How do you hold on to a surface made almost entirely of strands? Our target is an adhesin from the Burkholderia cepacia complex, and the site in question presents methionines, valines, leucines and phenylalanines, interspersed with glycines and with a lysine and an arginine among them. A binder has to cover that uneven, oily surface while accommodating the polar groups in and around it.

Here is the target: MNVAAGTQGTDAVNVNQLNAVSNQFTQSLNTVNNQISQMQQQIQQTDSMAREGIAATAAMASIPHMDRDSNFAMGLGTATFQGQKAMAVGVQARITENLKATLNGGFAGSQRVVGAGMLYQWK

And here is our starting point, a helical minibinder of 83 residues: DKSEEEAKRIISNIILAIAVFALVMDAQPMLNADDKELKKLFKEFKKRVKDFLEKYKNFPAYETLKEDLQKALKKIEKFLFDN

Every structure and binding effect we discuss is a model's prediction, and none is an experimental finding. The binder meets the target mainly through its first and third helices. Each variant is made from the best design so far and compared with it.

Bearing the A17G and T64I mutations, the binder is predicted to bind the target less strongly. In the first helix, Ala17 rests on target Val91, whereas glycine only grazes it. In the third, Ile64 loses threonine's faint touch on target Phe72. The binder's Ile10, Leu16 and Val20 also lose contacts, but we cannot tell which mutation is responsible.

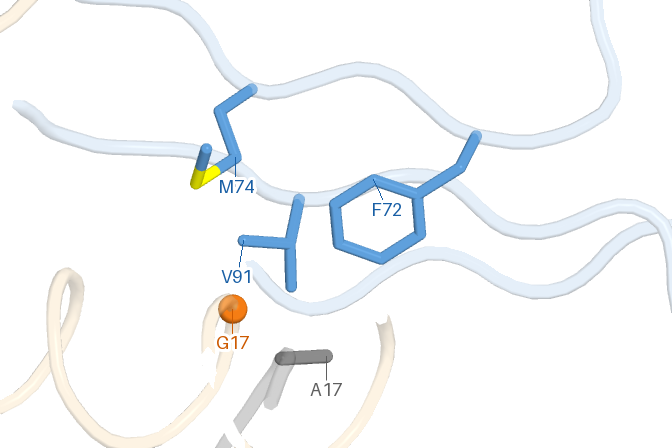
A17G beside target Phe72, Met74 and Val91, with the old side chain gray, the new one orange and the target's residues blue. The close-ups each come from a single predicted structure, whose polar contacts are dashed; only those that persist from model to model count as bonds in the text.

Judged against the starting design, M25E with L80W confers greatly diminished predicted binding, and the model cannot place the binder reliably. Binder Met25 normally lies against target Val89, Gly105, Phe107 and Arg112, while Leu80 just brushes target Met87. A charge in methionine's largely nonpolar niche could be costly, though the bulky tryptophan may matter too.

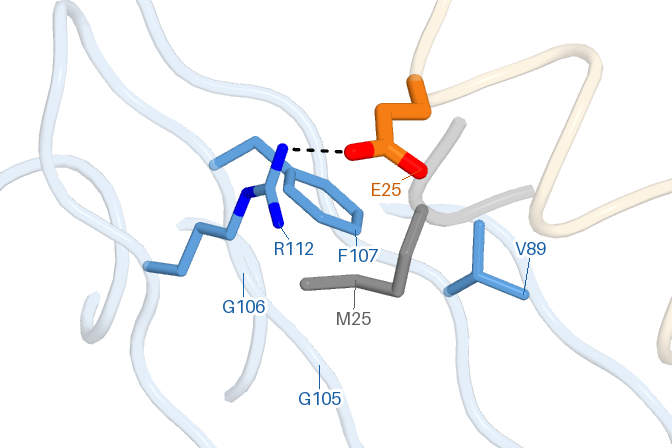
M25E with target Val89, Gly105, Gly106, Phe107 and Arg112.

With E6K and I76L installed, we expect a far inferior binder, again without a trustworthy bound structure. Binder Glu6 has no lasting contact with the target, while Ile76, in the third helix, sits against the target's Leu76 and Met87. Leucine's different branching might spoil that fit, but we cannot exclude an effect of the charge reversal.

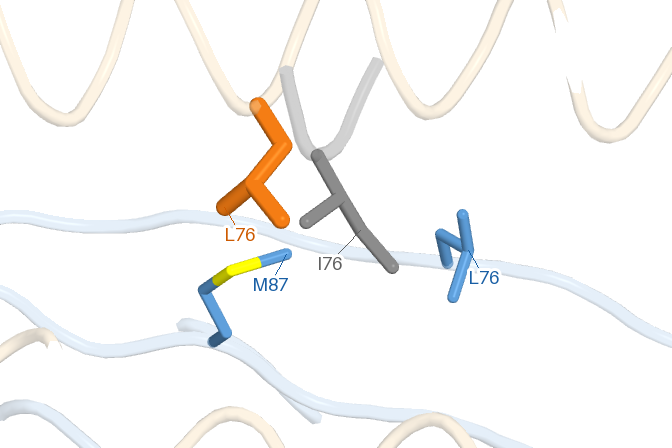
The binder's I76L with target Leu76 and Met87.

D68F in the binder, when compared with the starting design, produces much tighter predicted binding. Aspartate at this third-helix position puts a carboxylate against the oily side chain of target Met74. Phenylalanine keeps that contact and extends it to target Gly75, plausibly because a glycine leaves room for a ring to approach the strand. Some first-helix contacts disappear, while binder Val24 and Ala27 pick up target Phe107. We carry D68F forward as the best design so far.

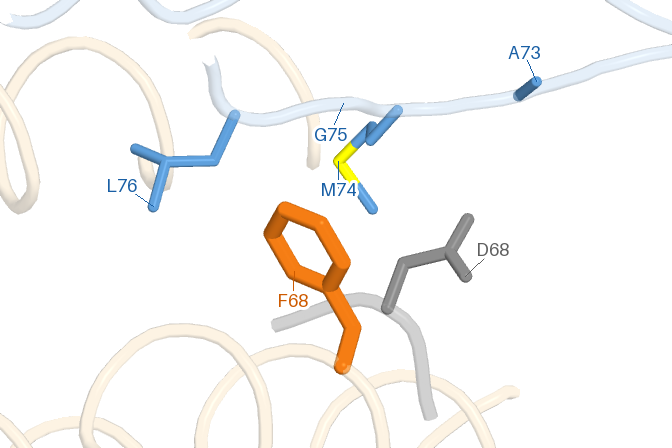
D68F with target Ala73, Met74, Gly75 and Leu76.

The K75Q variant is modelled to hold the target about as tightly as the best design so far. Binder Lys75 lies along target Leu76 and Thr78, and glutamine does the same while adding a hydrogen bond to Thr78. That bond may merely replace one with water. We keep the lysine.

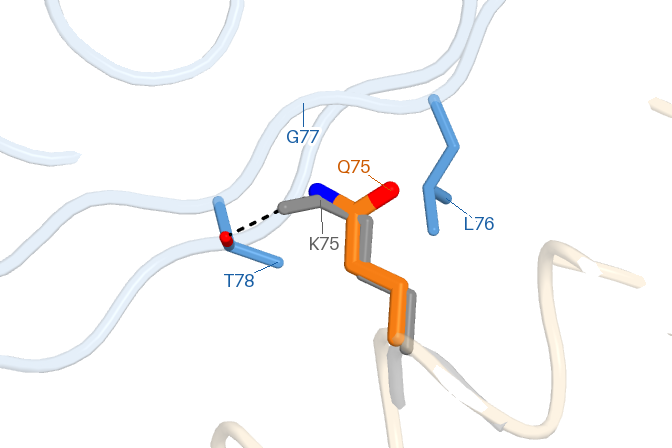
K75Q with target Leu76, Gly77 and Thr78.

The next variant adds Q28W and N32T to the D68F design, and it is the weaker binder in prediction. Binder Gln28 hydrogen-bonds to target Arg112 and the backbone of Gly109, and Asn32 bonds to that same loop glycine. Tryptophan leans on target Phe107 and Arg112, and threonine skims Gly109, but the hydrogen bonds are gone. Extra bulk seems a poor exchange for these amides.

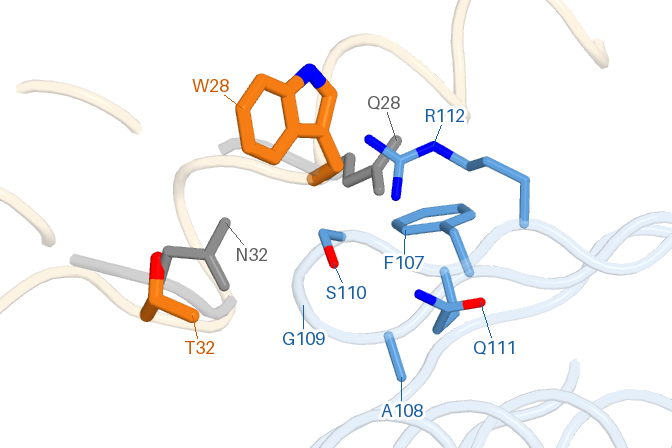
Q28W and N32T with the target stretch from Phe107 to Arg112.

Bearing V24P and M25Q, the binder is expected to bind far less strongly, and no dependable complex emerges. Binder Val24 ordinarily covers target Val89 and Phe107, with Met25 against Phe107 and Arg112. Proline lacks the backbone hydrogen a helix needs, and glutamine brings polarity to an oily spot, so either could be the cause.

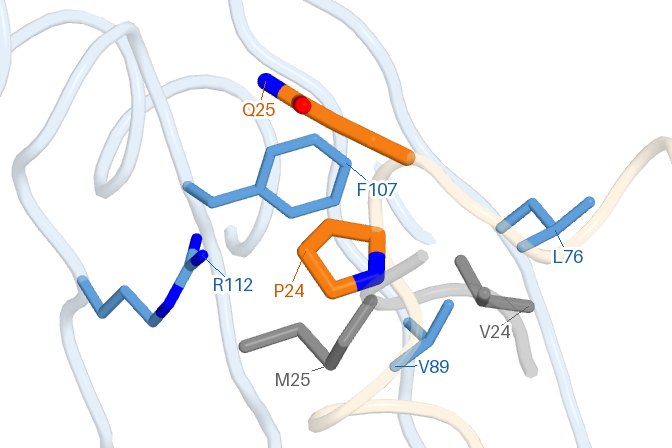
V24P and M25Q with target Leu76, Val89, Phe107 and Arg112.

Judged against the best design so far, A27L confers essentially no change in computed binding. Binder Ala27 already touches target Met87 and Phe107, and the larger leucine finds the same partners. Binder Asn32 and Leu80 gain hydrogen bonds elsewhere, to no evident benefit. Alanine stays.

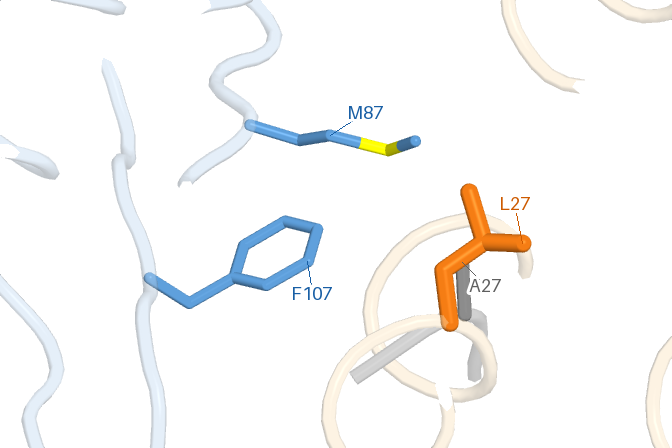
A27L with target Met87 and Phe107.

With A17G and L38Q installed, the design is predicted to be a superior binder. Alanine and glycine both make only glancing contact near target Phe72 and Val91, and position 38, in the second helix, has no steady partner either way. The first helix seems to resettle: binder Phe21 trades target Gly90 and Val91 for Gly105 and Val114, and Met25 gains Val89.

Recall that A17G fared worse alongside T64I, before Phe68 was present. Its companion and its background both differ now, so we cannot credit the glycine alone. Both mutations join D68F in the best design so far.

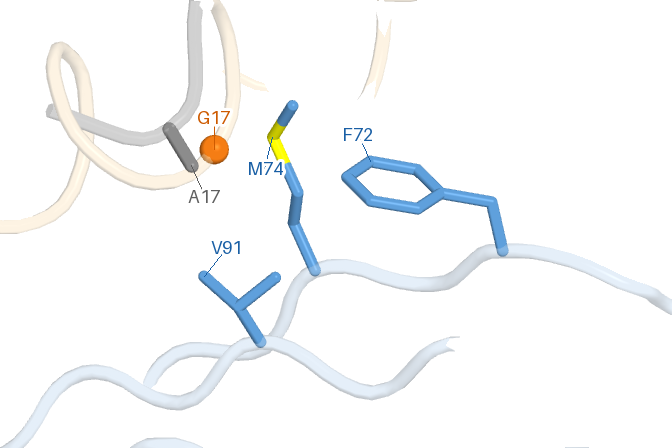
A17G with target Phe72, Met74 and Val91.

D26A in the binder produces roughly equivalent predicted binding. You might imagine binder Asp26 forming a salt bridge with target Arg112, but it only grazes the arginine, as does alanine. The charge apparently contributes little, and we leave the aspartate in place.

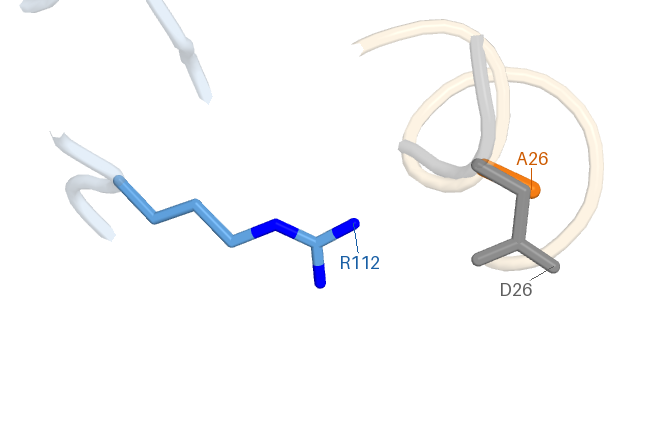
D26A with target Arg112.

The complex with A27L, now in the updated background, is computed to be about as tight as that of the best design so far. Leucine firms up alanine's light contact with target Phe107, and binder Leu80 settles against target Met87. More contact does not necessarily improve the prediction, and the mutation is not kept.

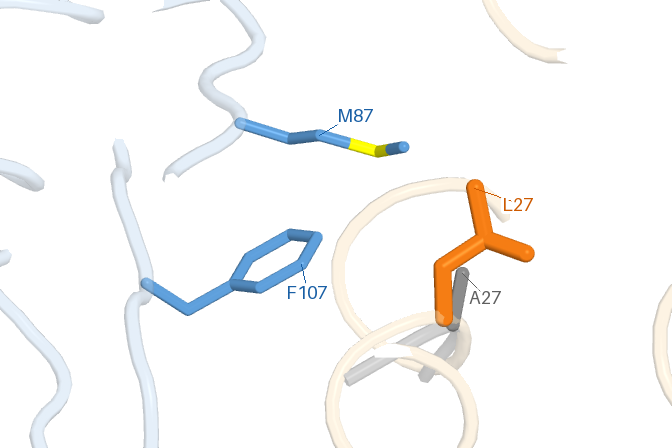
A27L with target Met87 and Phe107.

The variant carrying A27V and F68S is, by prediction, much the weaker binder. Valine reaches target Phe107, much as leucine does. Serine, however, loses the ring's contact with target Gly75 and scarcely reaches Met74, which binder Leu65 also lets go. Given what D68F does alone, the missing ring is the likelier explanation, although valine is not tested separately.

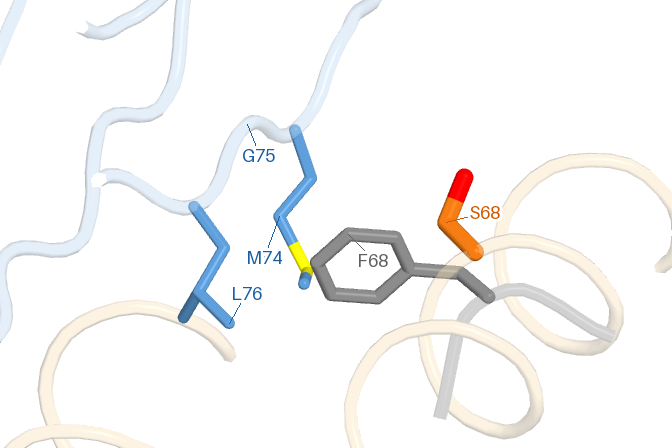
F68S with target Met74, Gly75 and Leu76.

Bearing L16Y and L31W, the binder is modelled to bind with about unchanged strength. Tyrosine gives up the contact that binder Leu16 makes with target Met74. Tryptophan retains Leu31's contacts with target Lys85, Met87 and Phe107, swaps Ala86 for Ala108, and hydrogen-bonds to the backbone of Lys85. Meanwhile binder Met25, Gln28 and Asn32 lose hydrogen bonds. Gains and losses may cancel, and we keep neither mutation.

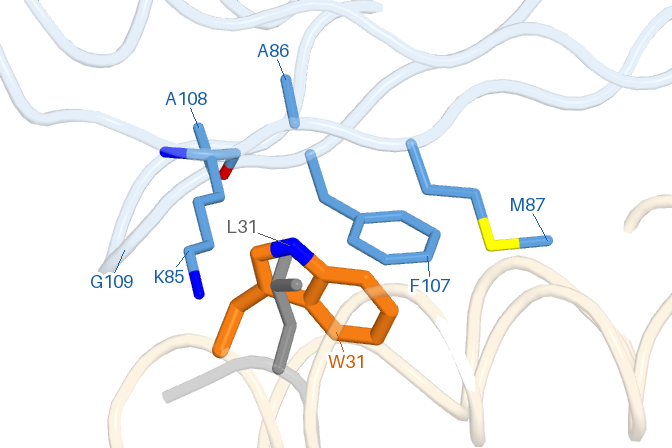
L31W with target Lys85, Ala86, Met87, Phe107, Ala108 and Gly109.

Judged against the best design so far, G17K confers sharply diminished predicted binding. Binder Gly17 sits just clear of target Phe72, Met74 and Val91. Lysine presses against Phe72, while binder Asn13 loses Phe72, Phe21 loses Val114 and Leu65 loses Met74. A long, charged side chain in this nonpolar gap probably pushes the helices out of place.

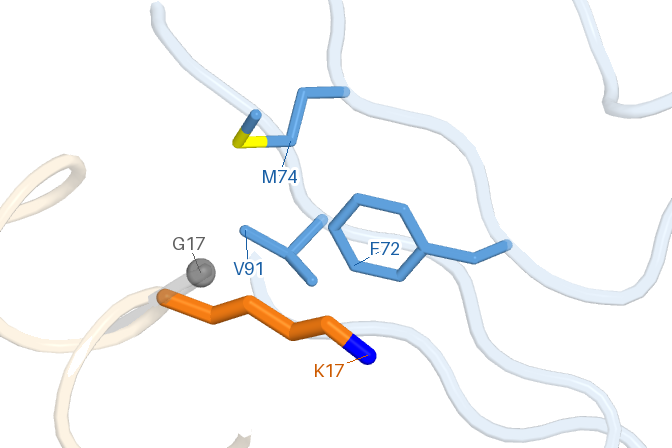
G17K with target Phe72, Met74 and Val91.

With Q28K and F79L installed, we again expect an inferior binder. Lysine replaces the hydrogen bonds from binder Gln28 to target Gly109, Gln111 and Arg112 with a bond to the backbone of Ser110, and it brings a positive charge close to Arg112. In the third helix, leucine keeps Phe79's contacts with target Thr78, Lys85 and Met87 and bonds to Lys85 through its backbone, but loses Ala86. Repulsion and the smaller side chain could each contribute.

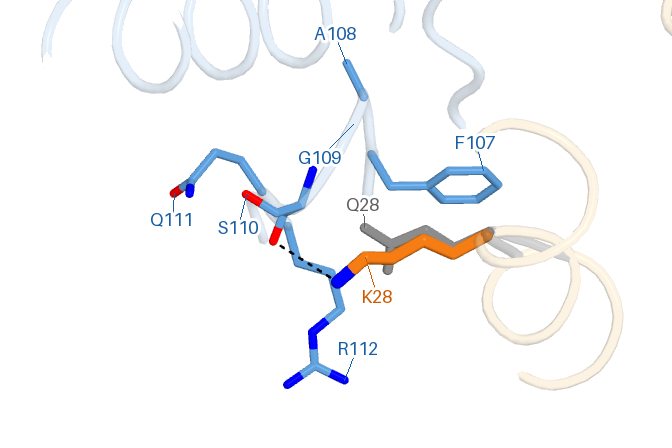
Q28K with the target stretch from Phe107 to Arg112.

L80E in the binder produces looser predicted binding. Binder Leu80 only brushes target Lys85, and glutamate, despite its opposite charge, finds no lasting partner. The clearest loss is at binder Leu31, which comes away from target Lys85, Ala86 and Met87. The leucine at position 80 may help to support that end of the interface indirectly.

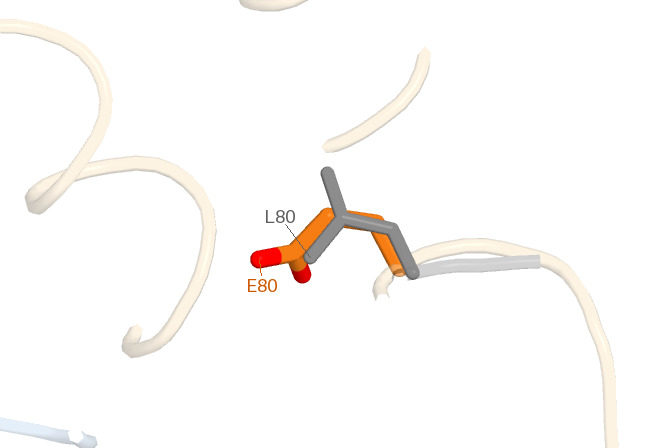
L80E, with the old binder laid onto the new pose and no target residue close enough to be drawn.

The best design overall therefore carries A17G, L38Q and D68F. It is predicted to bind far better than the start, and the model is confident of its interface.

Here is its sequence: DKSEEEAKRIISNIILGIAVFALVMDAQPMLNADDKEQKKLFKEFKKRVKDFLEKYKNFPAYETLKEFLQKALKKIEKFLFDN

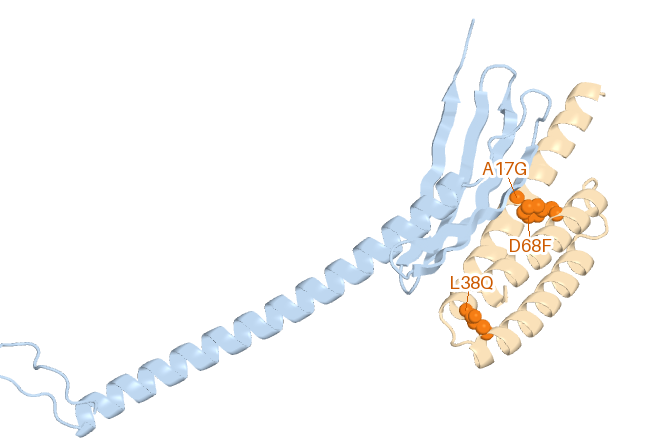
The whole final complex, with the target pale blue, the binder pale orange and the side chains that differ from the start as orange spheres.

So what does this target want? The predictions favor nonpolar side chains across its strands, most clearly an aromatic ring at binder position 68, over target Met74 and Gly75. Along the first helix, binder Phe21, Val24, Met25 and Leu31 cover the patch around target Val89 and Phe107. Along the third, binder Ile76 and Phe79 cover target Leu76, Thr78 and Met87. Our evidence for these others comes from contacts and paired mutations, so their individual importance is less certain.

Near target Gly109 and Arg112, the predictions favor neutral amides that can hydrogen-bond, as binder Gln28 and Asn32 do. They favor a small residue at binder position 17 and leucine over glutamate at 80, while the changes tried alone at 26, 27 and 75 make little difference. They warn against lysine at 17 and, more tentatively, against polar residues at 25 or 68, proline within the first helix, and a positive charge beside target Arg112.